Biochemist: A lysine on the target's N-terminal strand sits in the middle of this site, with acidic residues nearby. The target is TsaE, a tRNA threonylcarbamoyladenosine biosynthesis protein from a Bacteroidia bacterium, and the binder is an antibody Fv.

Target: MESKLVYKNLDELPVVAEKILNFANGCKVFAFYGELGTGKTTIIKAICEYLHVTDQTSSPSFNILHEYVTQNNTPIYHFDFYRIKNLNEVYDLGFENYINGENYCFIEWPQNMEQLLDVKNVKIEINVEDEQRVLMLSL

Starting Fv: VH: DVQLQESGPGLVKPSQSLSLTCSVTGYSITSGILWNWIRQFPGNKLEWMGYINNKGSSKYNPSLKNRVSITRDTSKNQFFLKLNSVTAEDTARYYCTRDLEGLDYWGQGTLVTVSA VL: DIVMTQSQKFMSTSVGDRVSITCKASQNIFNDVAWYQQKPGQSPKLLIYSASSRFTGVPDRFTGSGSGTDFTLTINNMKSEDLADYFCQQDLFIILTFGAGTKLELK

Co-folded model of the target and the binder:
């Protein structure tokens, strides 16, 4: 299953977030592929807003893992693997426990640890074309 | 200005392969996102056949049962359609298009007739 | 596959009229609908994308509306040059599907 989403203006992001969650059909692990500056973090934040995130809690690894809390006190996990140097950093996080859990996981730069992403996940590839963001979704 | 132009044989015999070229000017096929082939049957029905993306990866309509392939030559800024094992039911006008917010640029289309 | 249904295959109209062409999707596609105009002997031309956004150069008498499953293309102040086939198309999934088309004719 595959989908294409296009947006230009930030006020479209609530609808984009809704479409991404609808495409996921209950899958809670999301992998974001795109160059620096394509808007991966912006889209993740829009999804978190759609999910009613109210706060960000402390995390043992602030530069790799960000933890958010929804209005229903459920955690959401946001991983950024841009700066990892080896897979032991990912193992040391206990990453496998997060992606095998029941909570949303949003992963930036998954190509740096692709072999560890061995669960069903929504793949999101982001490109910029003619001042627009083009998202290619696949499961 | 972006322009697309289809070319290829207008008559193909049953069981042979249909091969078409889309020549693109005014825009690089490596800069767009999706480059499509669409056909229109007698009676006006439109059918999406598949795309090739800016990285050279292709996807096809499952209804074509693996008869279709879409490839490109970036040095000539062209992409190609090959449809194998054609029958009279493949008689249609074939269009190449660019897909961004919608199918915003279309070629003129080329009529392909499958007949003995 | 998402089925796009245009229930009116032919519509008779007059110059100056307001014409509405409908399209129904078999499931929720949000605003991911495009509309195309095709005149005899020509390729389709994009009119509307994202349900209501006019493509560059499209006259403002063409308006798109709807969301979810029900979509409408409206032509205000119909002109003779607007006599054409009109197709809706879903753009939510990679496998693109089109309505069967609606042909506008003069009364």
């Amino acid at each position: 299953m595959e989908s294409k989403l296009v947006y230009k203006n930030l006020d479209e992001l609530p609808v984009v977030a809704e479409k991404i969650l609808n495409f996921a059909n209950g899958c809670k692990v999301f992998a974001f592929y795109g160059e620096l500056g394509t808007g991966k973090t912006t889209i993740i934040k829009a999804i978190c807003e759609y999910l009613h995130v109210t706060d960000q809690t402390s995390s043992p690894s602030f530069n790799i893992l960000h933890e958010y809390v929804t209005q229903n006190n459920t955690p959401i996990y946001h991983f950024d693997f841009y700066r990892i140097k080896n897979l032991n950093e990912v193992y040391d996080l206990g990453f496998e426990n997060y992606i095998n859990g029941e909570n949303y996981c949003f992963i930036e730069w998954p190509q740096n640890m692709e072999q560890l992403l061995d669960v069903k996940n929504v793949k999101i590839e982001i490109n910029v074309e003619d001042e627009q963001r083009v998202l290619m979704l696949s499961l | 200005d972006v322009q697309l132009q289809e070319s290829g044989p207008g008559l193909v015999k049953p069981s042979q392969s249909l091969s078409l070229t889309c020549s693109v000017t005014g825009y690089s096929i490596t800069s767009g996102i999706l480059w499509n082939w669409i056909r229109q049957f007698p009676g006006n029905k439109l059918e999406w056949m598949g795309y090739i993306n800016n990285k050279g990866s292709s996807k096809y309509n499952p209804s074509l049962k693996n008869r279709v392939s879409i490839t490109r030559d970036t040095s000539k800024n062209q992409f190609f359609l090959k449809l194998n094992s054609v029958t009279a039911e493949d008689t249609a006008r074939y269009y190449c298009t660019r897909d961004l917010e919608g199918l915003d640029y279309w070629g003129q289309g080329t009529l392909v007739t499958v007949s003995a | 596959d998402i089925v796009m249904t245009q229930s009116q295959k032919f519509m008779s109209t007059s110059v100056g009229d307001r014409v509405s062409i409908t399209c129904k999707a078999s499931q929720n596609i949000f605003n991911d609908v495009a509309w195309y105009q095709q005149k005899p002997g020509q390729s389709p031309k994009l009119l509307i994308y994202s349900a209501s956004s006019r493509f560059t150069g499209v006259p403002d008498r063409f308006t798109g509306s709807g969301s979810g499953t029900d979509f409408t293309l409206t032509i205000n102040n119909m002109k003779s040059e607007d006599l054409a086939d009109y197709f809706c198309q879903q753009d939510l999934f990679i496998i693109l599907t089109f309505g069967a088309g609606t042909k506008l004719e003069l009364k």

Structural biologist: That lysine is Lys4. Every structure and outcome we discuss is calculated, with nothing measured. H: and L: mark the antibody's heavy and light chains, each numbered sequentially, and unprefixed residues belong to the target. Each round is compared with the parent sequence, the best design so far.

Biochemist: What does H:E101Q do in CDR-H3?

Structural biologist: Predicted affinity is essentially unchanged, so the parent sequence stays. H:Glu101 lies against Gln132. Glutamine keeps that contact, adds a hydrogen bond there and reaches Val6, with no net benefit.

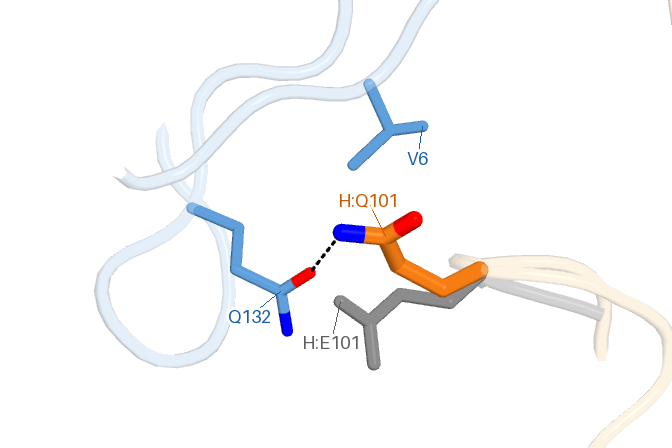
H:E101Q beside Val6 and Gln132, with the old side chain gray, the new one orange and target residues blue. Here and below, any dashes link polar atoms that lie close in one sampled model; the description keeps to bonds found in a majority of the models.

Biochemist: And L:D32Y in CDR-L1?

Structural biologist: The predicted effect is strongly negative. L:Asp32 forms a salt bridge with Lys19, on a target helix. A bulky, neutral tyrosine cannot replace that charge pair, which may be why no reliable complex emerges.

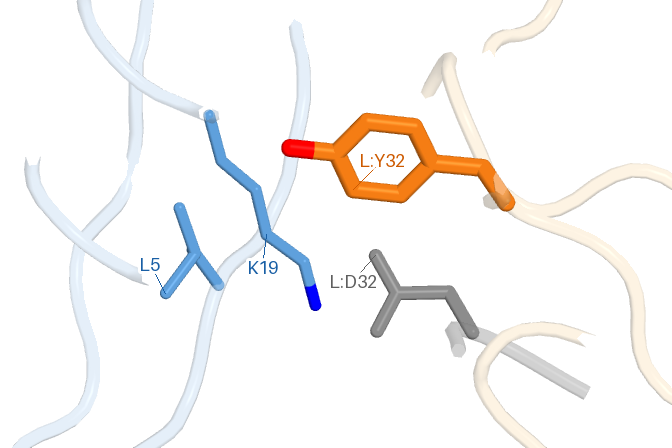
L:D32Y with Leu5 and Lys19.

Biochemist: How about H:Y51N with L:I94V?

Structural biologist: They come out level in the prediction and are not kept. In CDR-H2, H:Tyr51 only grazes Glu2 and Met136, and asparagine loses touch. In CDR-L3, valine retains L:Ile94's backbone hydrogen bond to Glu2 and its packing on Glu2 and Ser3, but falls short of Lys4 and Met136.

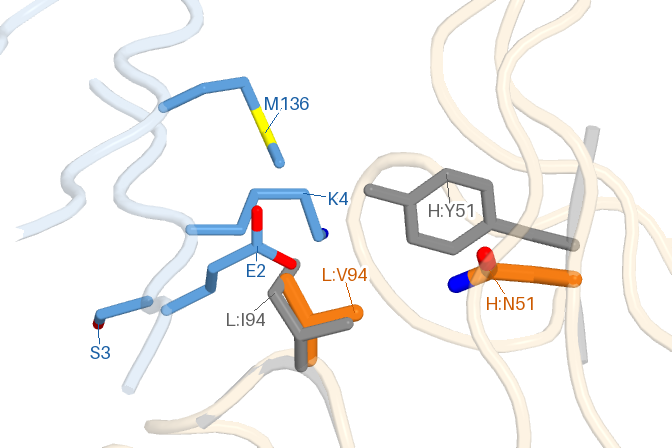
L:I94V and H:Y51N with Glu2, Ser3, Lys4 and Met136.

Biochemist: What about H:L34M in CDR-H1?

Structural biologist: The modelled interaction gets weaker. Leucine and methionine both rest on Lys4 and Met136, so the contacts don't explain it. Perhaps the branched, less flexible leucine fits better.

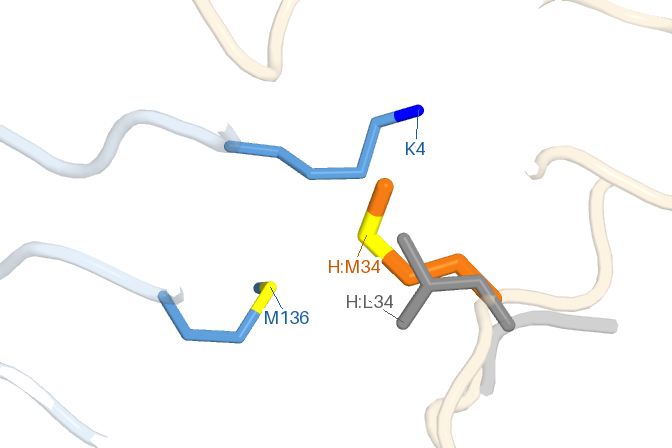
H:L34M with Lys4 and Met136.

Biochemist: And L:L92T in CDR-L3?

Structural biologist: It is inferior by the score. L:Leu92 hydrogen-bonds to Ser3 through its backbone, and with threonine the binding arrangement is uncertain. Branching so near the main chain might disturb the loop.

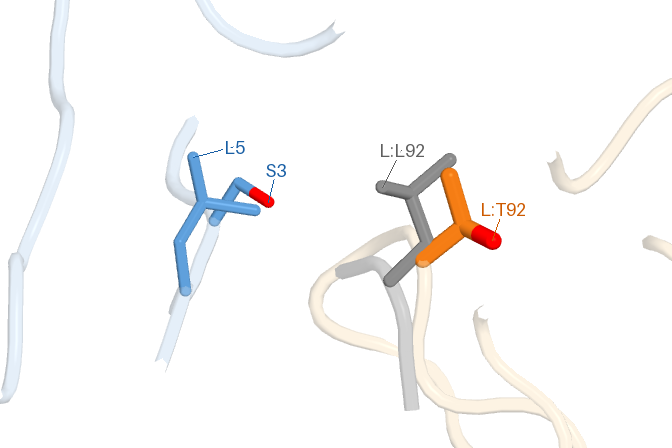
L:L92T with Ser3 and Leu5.

Biochemist: What happens with H:I33D in CDR-H1?

Structural biologist: Predicted affinity is far lower. H:Ile33 packs against Glu129, so aspartate probably sets one negative charge against another. The model finds no convincing placement for the antibody.

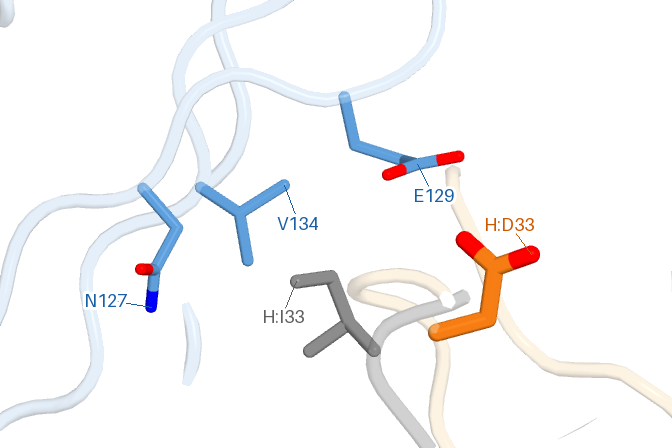
H:I33D with Asn127, Glu129 and Val134.

Biochemist: And next door, H:L34A?

Structural biologist: It comes out behind in the prediction. Alanine is too short to reach Lys4 and Met136, and H:Tyr27 also loses its hydrogen bond to Glu129. Together with the methionine result, this suggests that both size and shape matter here.

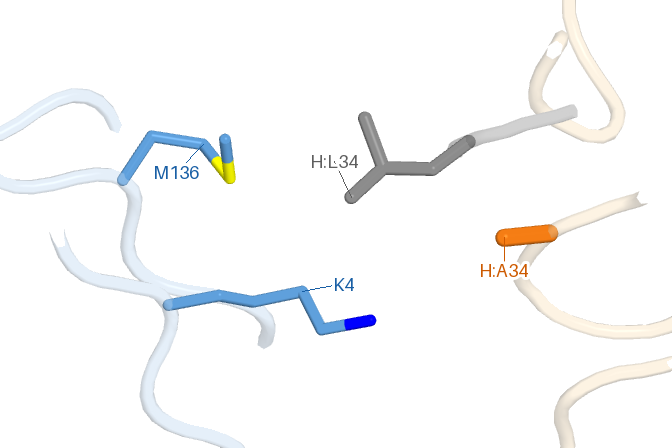
H:L34A with Lys4 and Met136.

Biochemist: How does H:D99E with L:I94R fare?

Structural biologist: The predicted effect is negative. Glutamate preserves H:Asp99's salt bridge from CDR-H3 to Lys4, and H:Glu101 gains a hydrogen bond to Gln132. Arginine, however, gives up L:Ile94's backbone bond to Glu2 and its contact with Met136. It also brings positive charge near Lys4, though either mutation could be responsible.

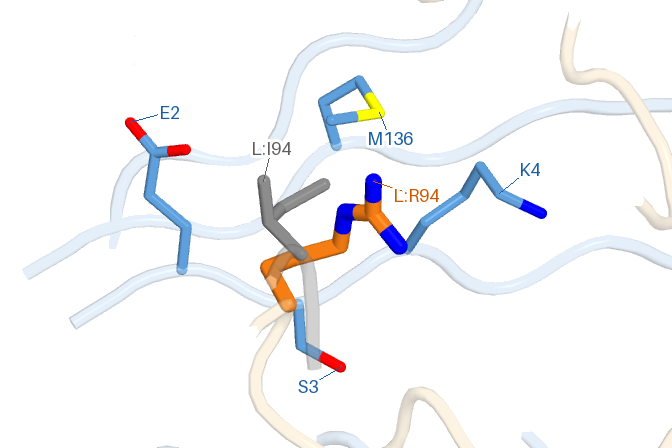
L:I94R with Glu2, Ser3, Lys4 and Met136.

Biochemist: What does H:I33E give?

Structural biologist: The modelled interaction gets much weaker, with no dependable structure to replace isoleucine's packing on Glu129. Both acids now fare badly, which points to repulsion from Glu129 and Asp130, lost nonpolar contact, or both.

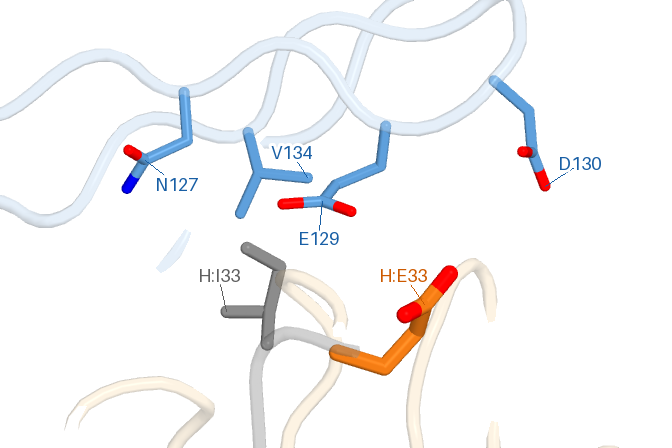
H:I33E with Asn127, Glu129, Asp130 and Val134.

Biochemist: And L:N31Y in CDR-L1?

Structural biologist: By the score it is far inferior. L:Asn31 hydrogen-bonds to Lys19, and with tyrosine the complex cannot be placed with confidence. As at L:Asp32, a ring seems a poor substitute for a compact polar partner of this lysine.

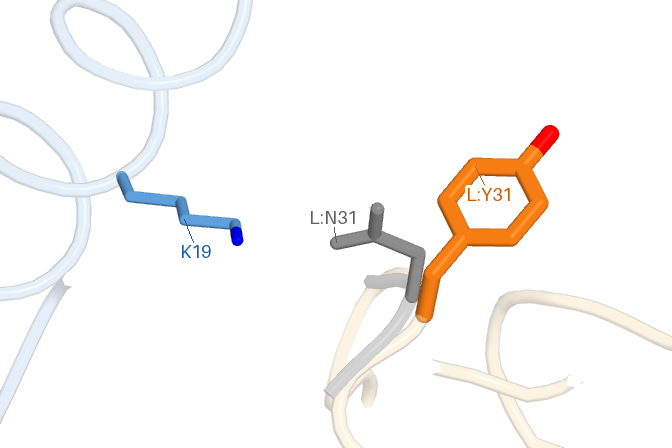
L:N31Y with Lys19.

Biochemist: What about H:S58T with H:R98Y?

Structural biologist: The pair comes out ahead in the prediction and enters the parent sequence. Neither serine nor threonine at the CDR-H2 position makes lasting target contact. In CDR-H3, tyrosine trades H:Arg98's salt bridge with Asp130 for a hydrogen bond to Glu129. The H:Ile33 backbone also bonds to Glu129, and H:Glu101 to Gln132. That network may explain the gain, but neither mutation is tested alone.

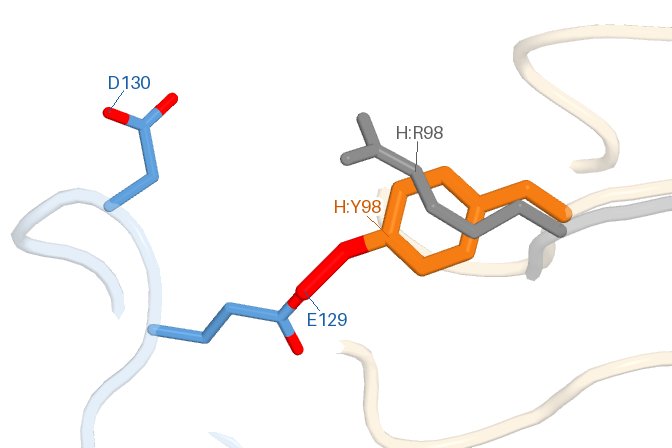
H:R98Y with Glu129 and Asp130.

Biochemist: And L:F93Y in CDR-L3?

Structural biologist: Predicted affinity is higher, so it carries forward. L:Phe93 packs only on Met1, while tyrosine also reaches Ser3 and Phe23. The hydroxyl presumably helps the ring span from the N terminus to the helix.

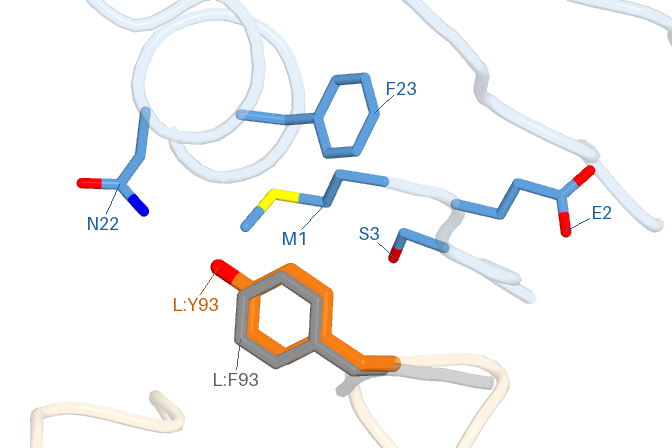
L:F93Y with Met1, Glu2, Ser3, Asn22 and Phe23.

Biochemist: How about H:E101T with L:D91Q?

Structural biologist: The predicted effect is positive, and both join the parent sequence. Threonine loses glutamate's hydrogen bond to Gln132 and just brushes that residue. Glutamine in CDR-L3 skims Lys4, as aspartate did. Elsewhere, L:Leu92 gains a backbone-to-backbone bond with Lys4, while L:Tyr93 leaves Phe23. Better strand pairing, or shedding two acids near an acidic surface, might help, but the credit can't be divided.

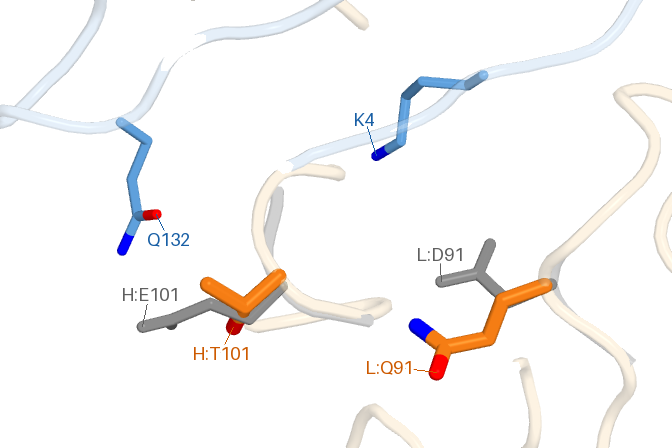
H:E101T and L:D91Q with Lys4 and Gln132.

Biochemist: What follows from H:I33V with L:I94V?

Structural biologist: The modelled interaction stays about as strong, and the parent sequence stands. H:Val33 keeps Glu129 and Val134 but loses Asn127 and the backbone bond to Glu129, while L:Val94 loses Met136. The H:Tyr98 bond to Glu129 and L:Leu92 bond to Lys4 also go, and L:Tyr93 regains Phe23. The contacts don't explain why this costs so little.

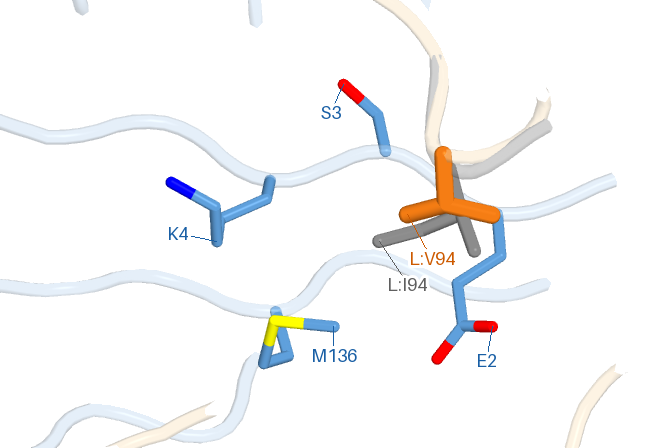
L:I94V with Glu2, Ser3, Lys4 and Met136.

Biochemist: And H:K59F with L:I94N?

Structural biologist: They come out far behind in the prediction. H:Lys59 in CDR-H2 lies against Glu2, whereas phenylalanine hardly reaches it and offers no opposite charge. Asparagine adds hydrogen bonds to the backbone of Glu2 and Lys4 but loses Met136. L:Tyr93 picks up Asn22 and Phe23, yet L:Leu92 loses its bonds to Ser3 and Lys4. The new bonds evidently don't offset the losses, whichever mutation is to blame.

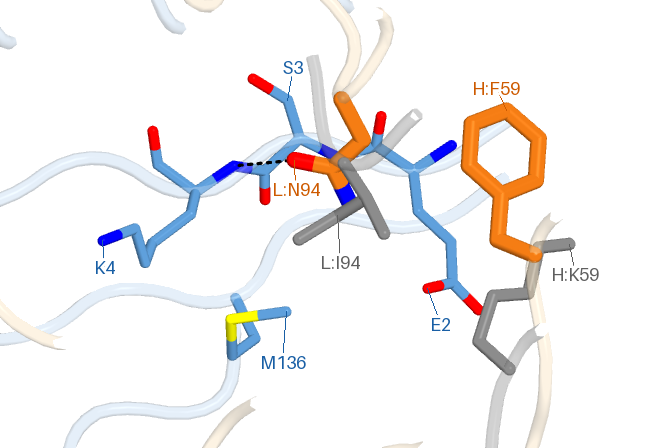
L:I94N and H:K59F with Glu2, Ser3, Lys4 and Met136.

Biochemist: What about H:I33V with the reversion H:Y98R?

Structural biologist: The predicted effect is roughly neutral, so neither is adopted. Valine retains only the packing on Glu129, and arginine swaps tyrosine's Glu129 contacts for the Asp130 salt bridge. The H:Gly32 backbone now bonds to Glu129, and H:Leu100 meets Asp130. This acidic patch apparently accepts either arrangement.

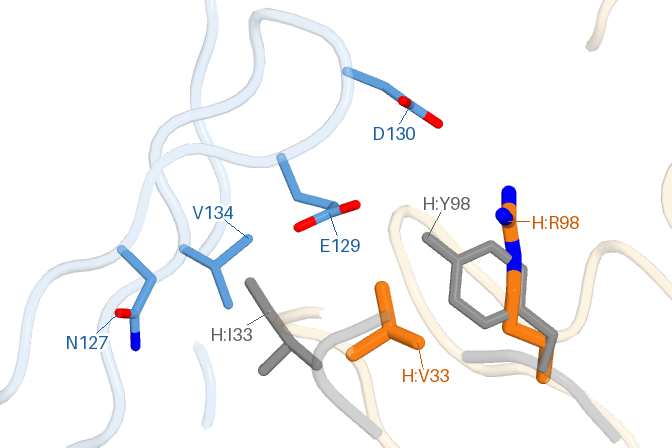
H:I33V and H:Y98R with Asn127, Glu129, Asp130 and Val134.

Biochemist: And L:L96Y in CDR-L3?

Structural biologist: It is superior by the score and is kept. Leucine makes no persistent target contact, and tyrosine only grazes Lys4. However, H:Tyr51 now packs on Glu2, and L:Tyr93 settles against Ser3 and hydrogen-bonds to Asn22. The larger ring may act indirectly, by bracing neighbouring loops.

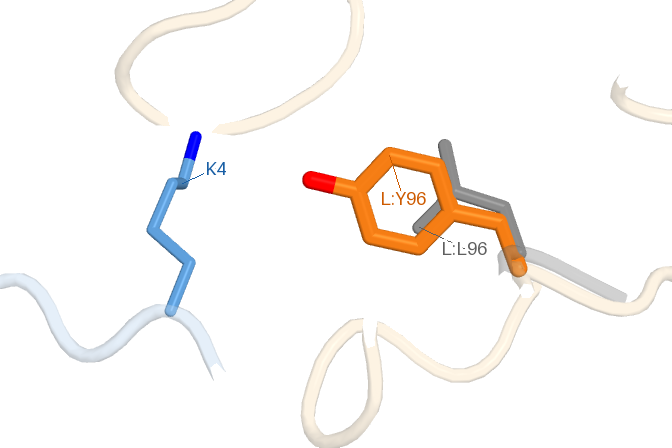
L:L96Y with Lys4.

Biochemist: Which design is best overall?

Structural biologist: That one, carrying H:S58T, H:R98Y, H:E101T, L:D91Q, L:F93Y and L:L96Y. Its predicted affinity is far higher than at the start, and its interface is modelled with confidence.

Final Fv: VH: DVQLQESGPGLVKPSQSLSLTCSVTGYSITSGILWNWIRQFPGNKLEWMGYINNKGSTKYNPSLKNRVSITRDTSKNQFFLKLNSVTAEDTARYYCTYDLTGLDYWGQGTLVTVSA VL: DIVMTQSQKFMSTSVGDRVSITCKASQNIFNDVAWYQQKPGQSPKLLIYSASSRFTGVPDRFTGSGSGTDFTLTINNMKSEDLADYFCQQQLYIIYTFGAGTKLELK

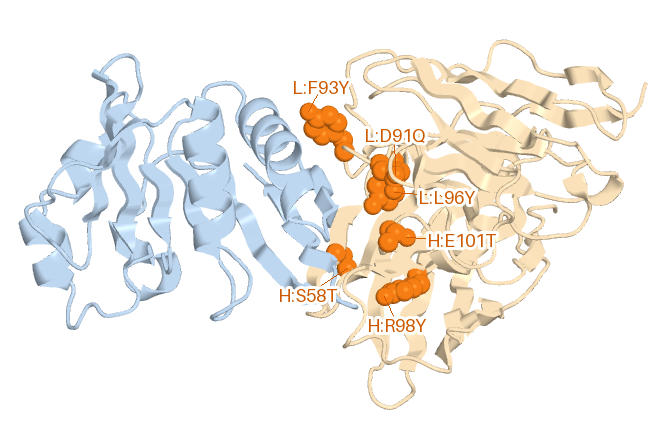
The whole final complex, with the target pale blue, the binder pale orange and side chains that differ from the start as orange spheres.

Biochemist: So what does this target want from a binder?

Structural biologist: Along the N-terminal strand, the predictions favor backbone hydrogen bonds from L:Leu92, L:Ile94 and H:Leu100, with H:Asp99 pairing with Lys4, and H:Lys59 and H:Tyr51 meeting Glu2. They favor branched nonpolar side chains at H:Ile33, H:Leu34 and L:Ile94, over Val134 and Met136, with valine tolerated at the first and last in the pairs tried.

On the helix, they favor compact polar partners for Lys19, L:Asn31 and L:Asp32, beside the packing of L:Phe30. L:Tyr93 links Met1 to Asn22 and Phe23, apparently supported by L:Tyr96. Glu129 takes hydrogen bonds from H:Tyr27 and H:Tyr98, though arginine reaching Asp130 is a workable alternative to the latter.

The predictions argue against acids at H:Ile33, tyrosines in place of the Lys19 partners, alanine or methionine at H:Leu34, and threonine at L:Leu92. Less certainly, since these come only in pairs, they disfavor arginine or asparagine at L:Ile94, phenylalanine at H:Lys59 and glutamate at H:Asp99.